# Fitting a nanobody to Immunity protein 10

A site that mixes oily and polar groups poses a chemical problem: a binder must cover the nonpolar surface while giving partners to any polar atoms it buries. Immunity protein 10, from Flavobacteriales, presents such a site, with a hydrophobic helix beside a β-sheet and loops rich in acidic residues. The sequence used here may be a single domain of it.

Target: MDFIAKEISISDEGFGITISICQKEDKYNPNIDLSFEEIVNSMGKYILLQKTYAEDEFETDYYYFESHDKDNCGELDDYEIVLSHSEFIIKAPNFKYKIGIDSDSILFDELKQALQYFTKDKGKLIVL

Starting nanobody: QVQLQESGGGLVQAGGSLRLSCAASGSNLPLSQNGWYRQAPGKQRELLASIIFRNYTNYADSVKDRFTISRDNAKNTVYLQINSLKPEDTAVYYCNSLDPFPDPDDEDYWGQGTQVTVSS

Folding the sequences together gives this model.
Amino acid sequence: MDFIAKEISISDEGFGITISICQKEDKYNPNIDLSFEEIVNSMGKYILLQKTYAEDEFETDYYYFESHDKDNCGELDDYEIVLSHSEFIIKAPNFKYKIGIDSDSILFDELKQALQYFTKDKGKLIVL
Amino acid sequence: QVQLQESGGGLVQAGGSLRLSCAASGSNLPLSQNGWYRQAPGKQRELLASIIFRNYTNYADSVKDRFTISRDNAKNTVYLQINSLKPEDTAVYYCNSLDPFPDPDDEDYWGQGTQVTVSS
């Protein structure tokens, strides 16, 4: 187990879909004068998946991965995701993350749908 | 070296929306902090929204329910969706990008700005 997620977010910004799975919960802070260093130190372990939609026939969808491990950031090419109510696992040739999650049925369905969309044309999703 | 180019500004009626874009070119790091600012005539430049890696976002209270910042990591482009526009939102909008190893007093890269004008 690499970490246990406290926050999962799913967003669609029109250009693409973003899924983040984070060890630490971001709390609303009405004071935005936190230093960059303070923000970075507060974030803990995480992964981020982003699928960017192709804008025309000369492009393909772009699959982006990012984590707290800087060496594991960039384009996803060959990957498999295993999802259950208690775990999220992503496997790629050069890295693997096993993340504990505590999802209720509403959150699980939202995450499952987002991951089905993320893996529709690339990668593989296994739901347990 | 990073170069930033804003686009998407223009003239819009009150209640309308615009999406501003900030495209980065050159060497760029996924951990940079990106921000949107505006400056109205005779006023100080104000921070509106910021985003860093992990899509961690912050908003000024004055815009928090109307503006949304996002980042497309594939295209190194940061967006500001600005909704329910009011005449007081009329300003030049600027994006910036901070080096992942910032000098605390230095904002490394700025765009030229894009004008947003909201008519009543």
């Amino acid at each position: 187990m690499d970490f246990i997620a406290k926050e999962i977010s799913i967003s669609d910004e029109g250009f693409g879909i973003t899924i983040s799975i984070c060890q630490k919960e971001d709390k609303y802070n009405p004071n935005i004068d936190l230093s960059f260093e303070e923000i970075v130190n507060s974030m803990g372990k995480y992964i981020l998946l982003q699928k960017t939609y192709a804008e025309d026939e000369f492009e393909t969808d772009y699959y982006y991965f990012e984590s707290h491990d800087k060496d594991n950031c960039g384009e996803l090419d060959d990957y498999e995701i295993v999802l259950s109510h208690s775990e999220f696992i992503i496997k790629a040739p050069n890295f693997k993350y096993k993340i504990g999650i505590d999802s209720d049925s509403i959150l699980f369905d939202e995450l499952k749908q987002a991951l089905q969309y993320f893996t529709k044309d690339k990668g593989k999703l296994i739901v347990l | 070296q990073v170069q930033l180019q804003e686009s998407g500004g223009g003239l819009v009626q009150a209640g309308g929306s615009l999406r501003l874009s900030c495209a980065a070119s050159g060497s760029n790091l996924p951990l940079s902090q990106n921000g949107w600012y505006r400056q109205a005539p005779g006023k100080q430049r104000e921070l509106l929204a910021s985003i860093i890696f992990r899509n961690y976002t912050n908003y000024a209270d004055s815009v928090k329910d109307r503006f949304t910042i996002s980042r497309d990591n594939a295209k190194n482009t940061v967006y500001l969706q600005i909704n329910s526009l009011k005449p007081e939102d009329t300003a030049v909008y600027y994006c910036n990008s901070l080096d992942p190893f910032p000098d605390p007093d230095d904002e490394d890269y700025w765009g030229q700005g894009t004008q947003v004008t909201v008519s009543s």

Numbering runs sequentially along each chain, without an antibody scheme. All structures and outcomes are computed predictions about the interface, and none is measured.

Initially, the binder's CDR2 loop meets target I39, V40, M43 and Y46, while its framework lies against target F15, Q50 and T52. Every edit is in the binder, and each variant is compared with the reference, the best design so far.

## The CDR loops and the target helix

Variant 1 combines L31H and I52Y. In CDR1, L31 grazes target F36 and K70; in CDR2, I52 rests against target I39 and M43. With these edits, predicted binding improves, and both enter the reference. H31 lies against target E66, K70 and C73 and hydrogen-bonds to the backbone of S67, while Y52 covers target F36 and I39. Histidine plausibly suits this polar patch better than leucine, although the credit cannot be divided between the edits.

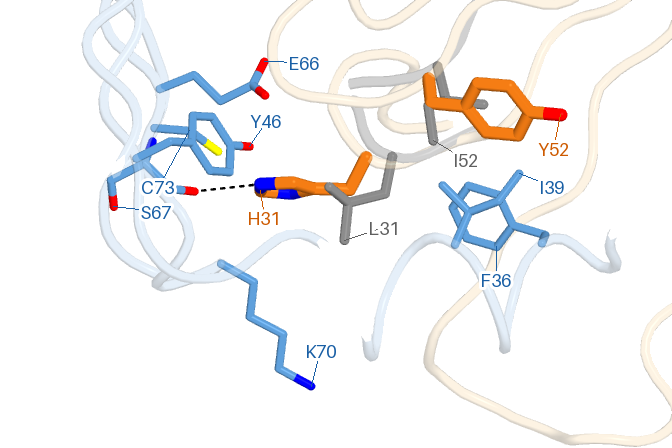
L31H and I52Y near target F36, I39, E66, S67 and K70, with old side chains gray, new ones orange and target residues blue. Each close-up shows one of several predicted models, with close polar atoms joined by dashes; a bond that most other predictions lack is treated as absent in the text.

Variant 2 makes L98R in CDR3, where the leucine only brushes target F36. Per the model, binding moves neither up nor down, so L98 stays. R98 finds no lasting partner, and binder Q33 and Y52 lose touch with target F36. The contacts do not explain why these losses cost so little.

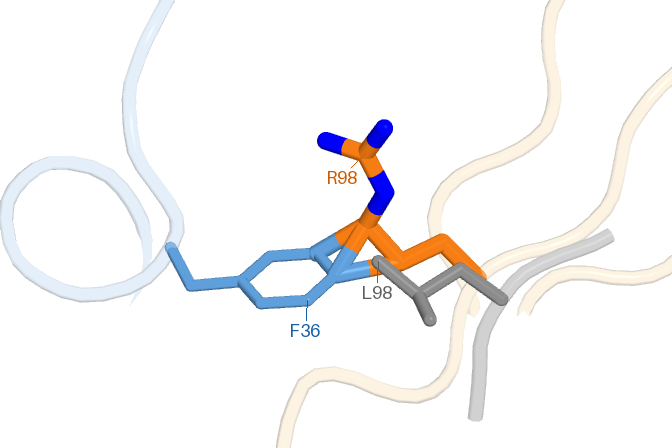
L98R beside target F36.

Variant 3 makes Q33L in CDR1, replacing a glutamine that leans on target F36. When it is applied, binding is expected to strengthen, and L33 joins the reference. The leucine meets target I39, as binder F53 now does too. A nonpolar side chain probably suits this oily helix better than an amide, which must shed water to approach it.

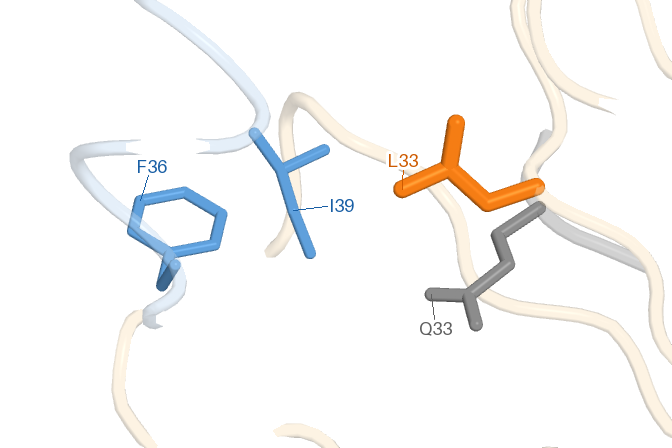
Q33L with target F36 and I39.

Variant 4 pairs P30R in CDR1 with P102K in CDR3. In the reference, binder P30 touches target C73, and P102 has no consistent contact. Predicted binding is judged worse, and both prolines stay. R30 still touches target C73, and K102 remains unengaged. Neither new charge forms a salt bridge, and removing prolines may loosen the loops, but the contacts offer no clear cause.

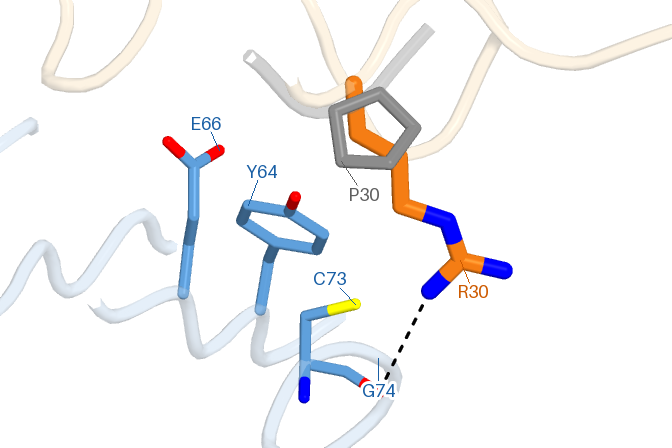
P30R near target Y64, E66 and C73.

## CDR2 and its neighbours along the sheet

Variant 5 makes Y56R in CDR2. The tyrosine lies against target D26 and Y28 and hydrogen-bonds to the Y28 backbone. With this edit, modelled binding holds steady, and Y56 is kept. R56 forms a salt bridge with target D26 and a hydrogen bond to the K27 backbone, but gives up Y28. The new polar contacts seem only to repay the lost ones.

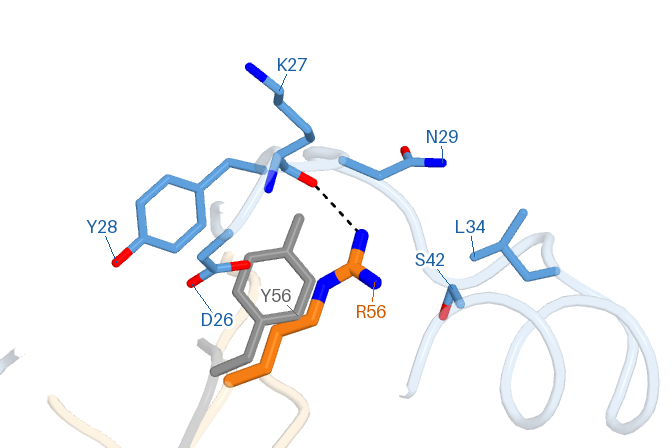
Y56R beside target D26, K27 and Y28.

Variant 6 combines H31S with Y59L in CDR2. H31 contacts target E66 and K70 and hydrogen-bonds to Y46 and the S67 backbone; Y59 skims target P30. Predicted binding moves downward, and neither edit is retained. S31 only just reaches target E66, and L59 has no regular partner. Serine looks too short to replace histidine, though Y59L may share the blame.

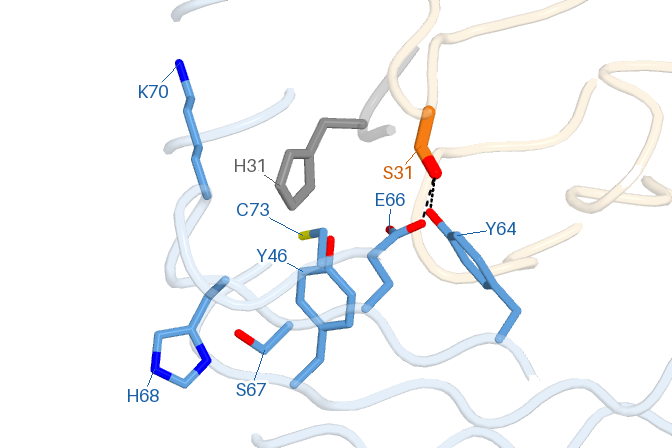
H31S near target Y46, E66, S67 and K70.

Variant 7 makes R54A in CDR2, where arginine lies along target C22 and Y46 and hydrogen-bonds to the K24 backbone. When it is applied, binding is expected to strengthen greatly, and this becomes the reference. A54 keeps contact with target Y46, and its backbone hydrogen-bonds to target S20. A small side chain probably lets the loop settle onto the sheet. In this reference, binder Y56 takes over the contacts with target C22 and K24.

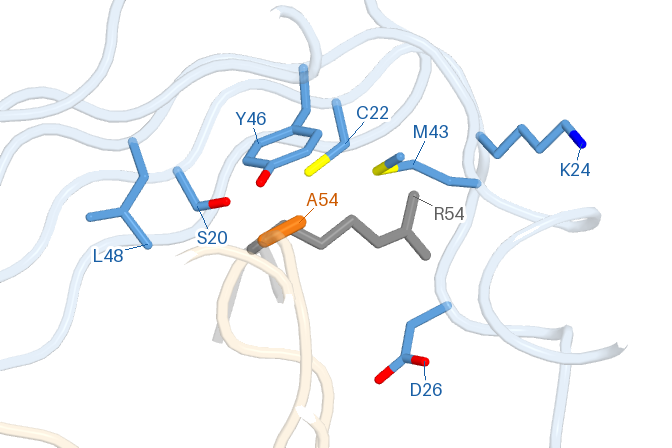
R54A among target S20, C22, K24 and Y46.

Variant 8 makes N55K in CDR2, replacing an asparagine seated against target T18 and L48. Its computed binding is judged far worse, so N55 stays. The nanobody changes position, and K55 stretches across target S20, C22, Y46 and L48 to form a salt bridge with D26. Meanwhile, binder H31 loses its hydrogen bonds to target Y46 and S67. The long side chain apparently cannot fit the original arrangement, and the salt bridge does not compensate.

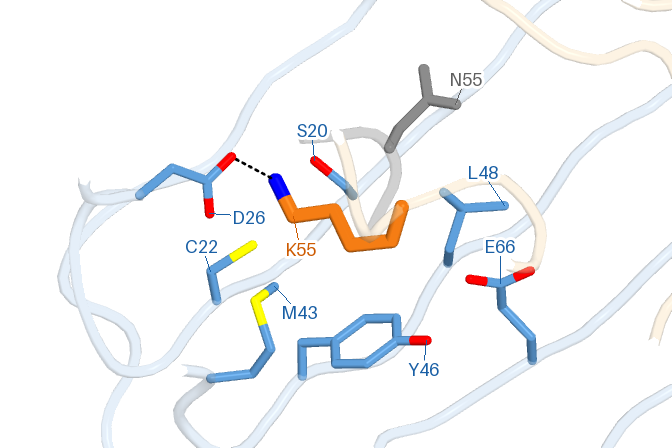
N55K with target S20, C22, D26, Y46 and L48.

Variant 9 joins Y56L and L98S. Y56 covers target C22 and D26 and hydrogen-bonds to the K24 backbone, while L98 now rests on target F36. With these edits, predicted binding weakens sharply, and both are discarded. The binder sits differently: L56 meets target I39, S98 is disengaged, and A54 loses target S20 and Y46. Leucine's inability to make a side-chain hydrogen bond may matter, but L98S is not tested alone.

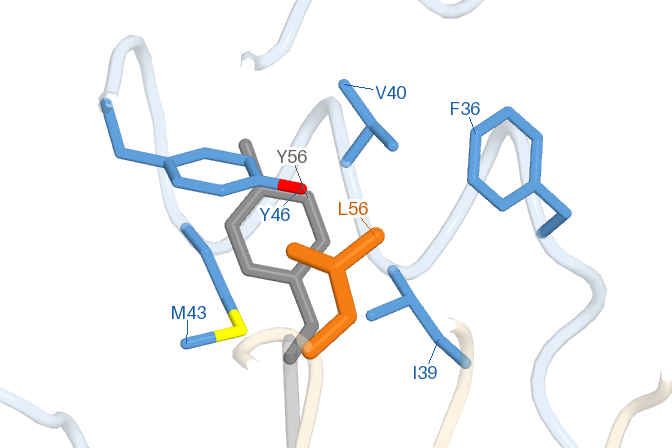
Y56L near target I39, M43 and Y46, with the old binder superimposed on the new pose.

Variant 10 combines P30M and A54F. Binder P30 lightly touches target Y64 and E66, while A54 contacts target Y46 and bonds through its backbone to S20. Per the model, binding moves steeply downward, so the reference stands. M30 reaches target C73. F54 lies over target T18, L48 and Q50, without the S20 bond, and binder N55 loses target L48. The ring seems to usurp its neighbour's place, consistent with limited room at 54, though P30M may contribute.

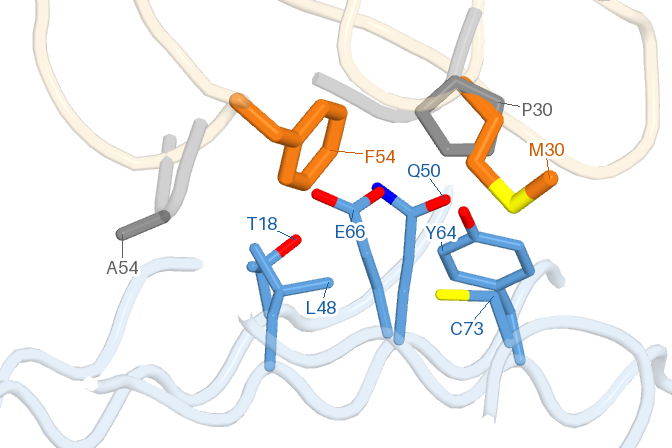
A54F and P30M near target T18, L48, Q50 and C73, with the old binder superimposed on the new pose.

## The flanks formed by CDR1 and CDR3

Variant 11 pairs P30S with D99G in CDR3. Binder P30 sits at the edge of target Y64 and E66, and D99 has no persistent contact. When these are applied, binding is expected to strengthen, and both pass into the reference. S30 hydrogen-bonds to target Y64, while G99 stays out of contact. Binder H31 gains target C73 but loses its bond to Y46. The small hydroxyl may help, as may removing an acid or freeing CDR3; this variant cannot separate them.

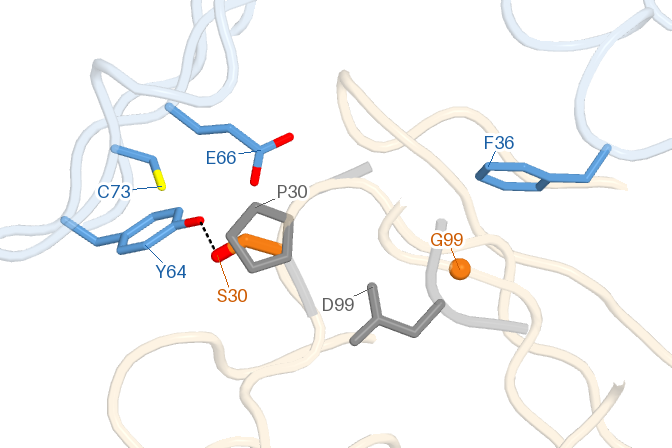
P30S and D99G with target F36, Y64, E66 and C73.

Variant 12 makes F101A in CDR3, where the ring rests against target F36. Predicted binding is judged worse, and F101 stays. A101 still touches target F36, and its backbone hydrogen-bonds to target K70. A methyl group presumably buries too little of F36 to replace a ring.

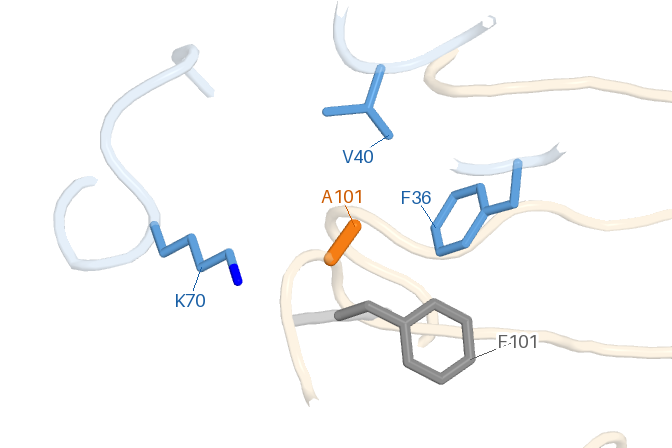
F101A with target F36, V40 and K70.

## The helix and the adjoining polar surface

Variant 13 combines Y52F and Y56P. Y52 now hydrogen-bonds to target D26 and lies against Y28, while Y56 contacts target C22, D26, M43 and the K24 backbone. With these edits, modelled binding weakens severely, and both tyrosines are kept. F52 touches target M43, and P56 scarcely reaches D26. Neither side chain can donate a hydrogen bond, and proline may also distort CDR2, so several causes are plausible.

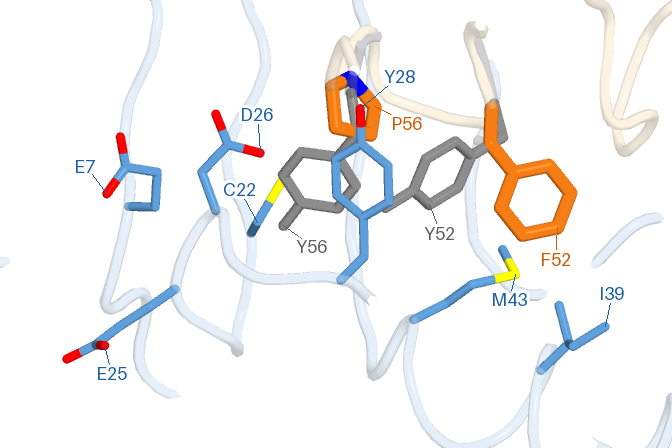
Y56P and Y52F near target C22, D26, Y28 and M43.

Variant 14 makes F101W, again replacing the ring that meets target F36. Computed binding moves neither up nor down, and the reference is unchanged. W101 keeps target F36 and extends to E37 and V40, while binder F53 loses target I39. Taken with F101A, this suggests that a ring is useful here but a bigger one adds no net benefit.

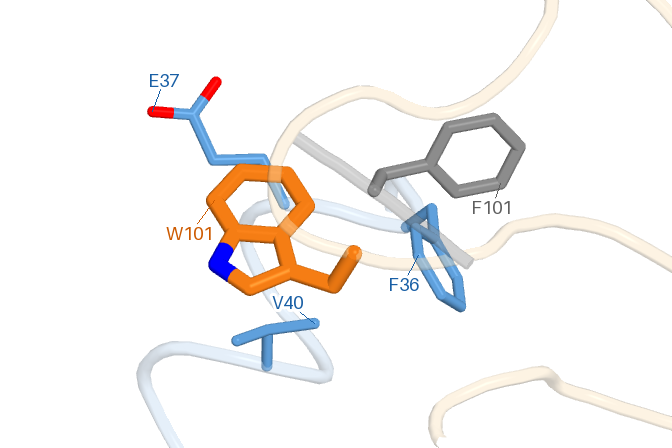
F101W with target F36, E37 and V40.

Variant 15 makes L33W, at a leucine that now only grazes target I39. When it is applied, predicted binding persists unchanged, so L33 stays. W33 presses more fully against target I39, but binder Y52 loses its hydrogen bond to target D26. The position seems to tolerate hydrophobic bulk, with gains offset by rearrangement nearby.

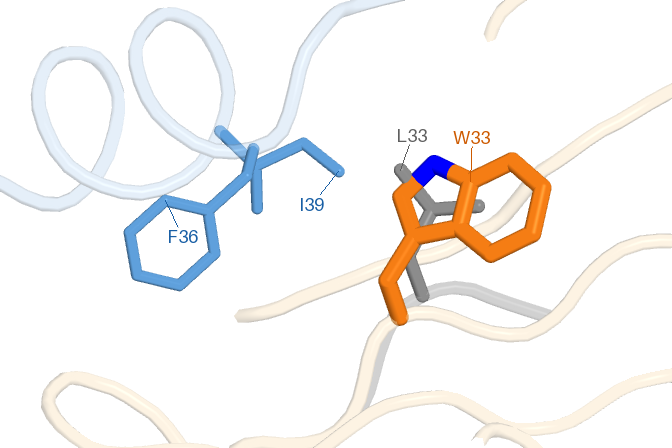
L33W beside target F36 and I39.

Variant 16 combines F53Y in CDR2 with F101D. F53 nestles among target I39, V40, M43 and Y46, and F101 covers target F36. Modelled binding is judged worse, and neither edit is adopted. Y53 retains only target M43 and Y46, and D101 makes glancing contact with F36. Both edits bring polar groups to a nonpolar surface, so either could be responsible.

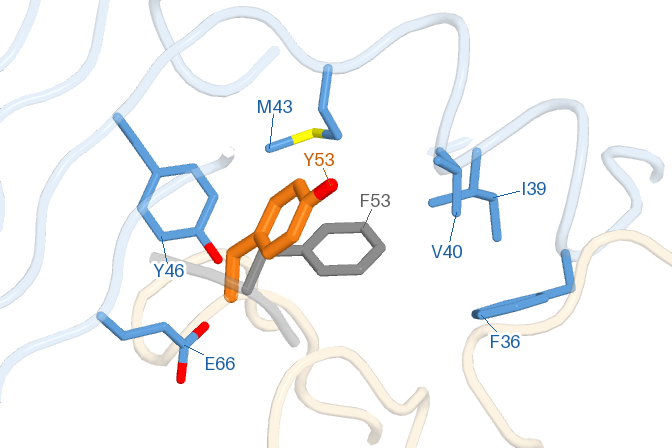
F53Y among target I39, V40, M43 and Y46.

Variant 17 pairs N55M with N58A, both in CDR2. N55 contacts target T18 and L48 and now hydrogen-bonds to E13; N58 touches target P30. With these edits, predicted binding weakens greatly, and both asparagines stay. The nanobody is repositioned, with M55 across target S20, C22, Y46 and L48 and A58 against target P30 and I32. The resemblance to N55K suggests that length at 55 is the trouble, whatever the charge, though N58A is not isolated.

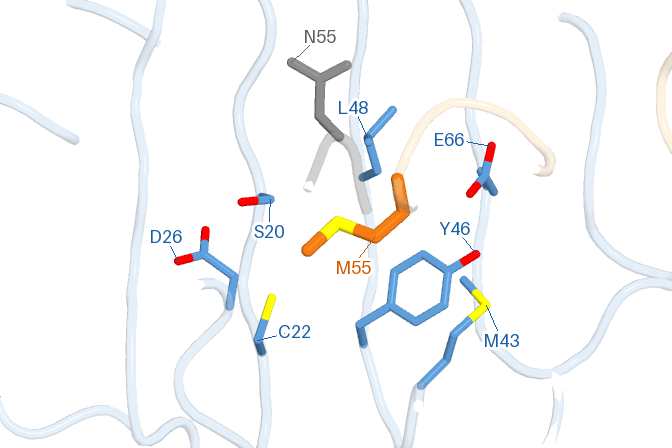
N55M with target S20, C22, Y46 and L48.

## The interface as a whole

The best design is variant 11, which carries P30S, L31H, Q33L, I52Y, R54A and D99G. Its interface is modelled with confidence, and it is predicted to bind far better than the starting nanobody.

Final nanobody: QVQLQESGGGLVQAGGSLRLSCAASGSNLSHSLNGWYRQAPGKQRELLASIYFANYTNYADSVKDRFTISRDNAKNTVYLQINSLKPEDTAVYYCNSLGPFPDPDDEDYWGQGTQVTVSS

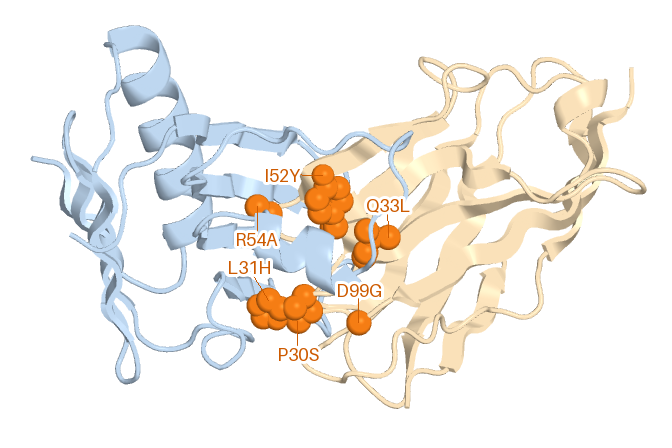
The final complex, with the target pale blue, the binder pale orange and side chains that differ from the start as orange spheres.

The predictions favor a CDR2 that fits closely against the sheet. That means a small residue at binder position 54, whose backbone can reach target S20, and a short polar one at 55, beside target E13, T18 and L48. Around target D26 they favor hydrogen-bond donors: tyrosine at 52 and 56, although arginine at 56 does equally well in an earlier reference.

Against the target helix, they favor nonpolar side chains, with phenylalanine at binder position 53, an aromatic ring at 101, and leucine or tryptophan at 33. Near target Y64 and S67, the favored designs carry serine at 30 and histidine at 31, though neither is tested alone. Binder framework residues 71 to 75 and Y79 also carry the interface, around target F15, Q50, T52 and E55, but no variant probes them.

The predictions argue against bulk at 54, long side chains at 55, and stripping hydrophobic cover from the helix. They also caution against adding positive charge merely because the target is acidic, since neither new salt bridge to target D26 improves predicted binding.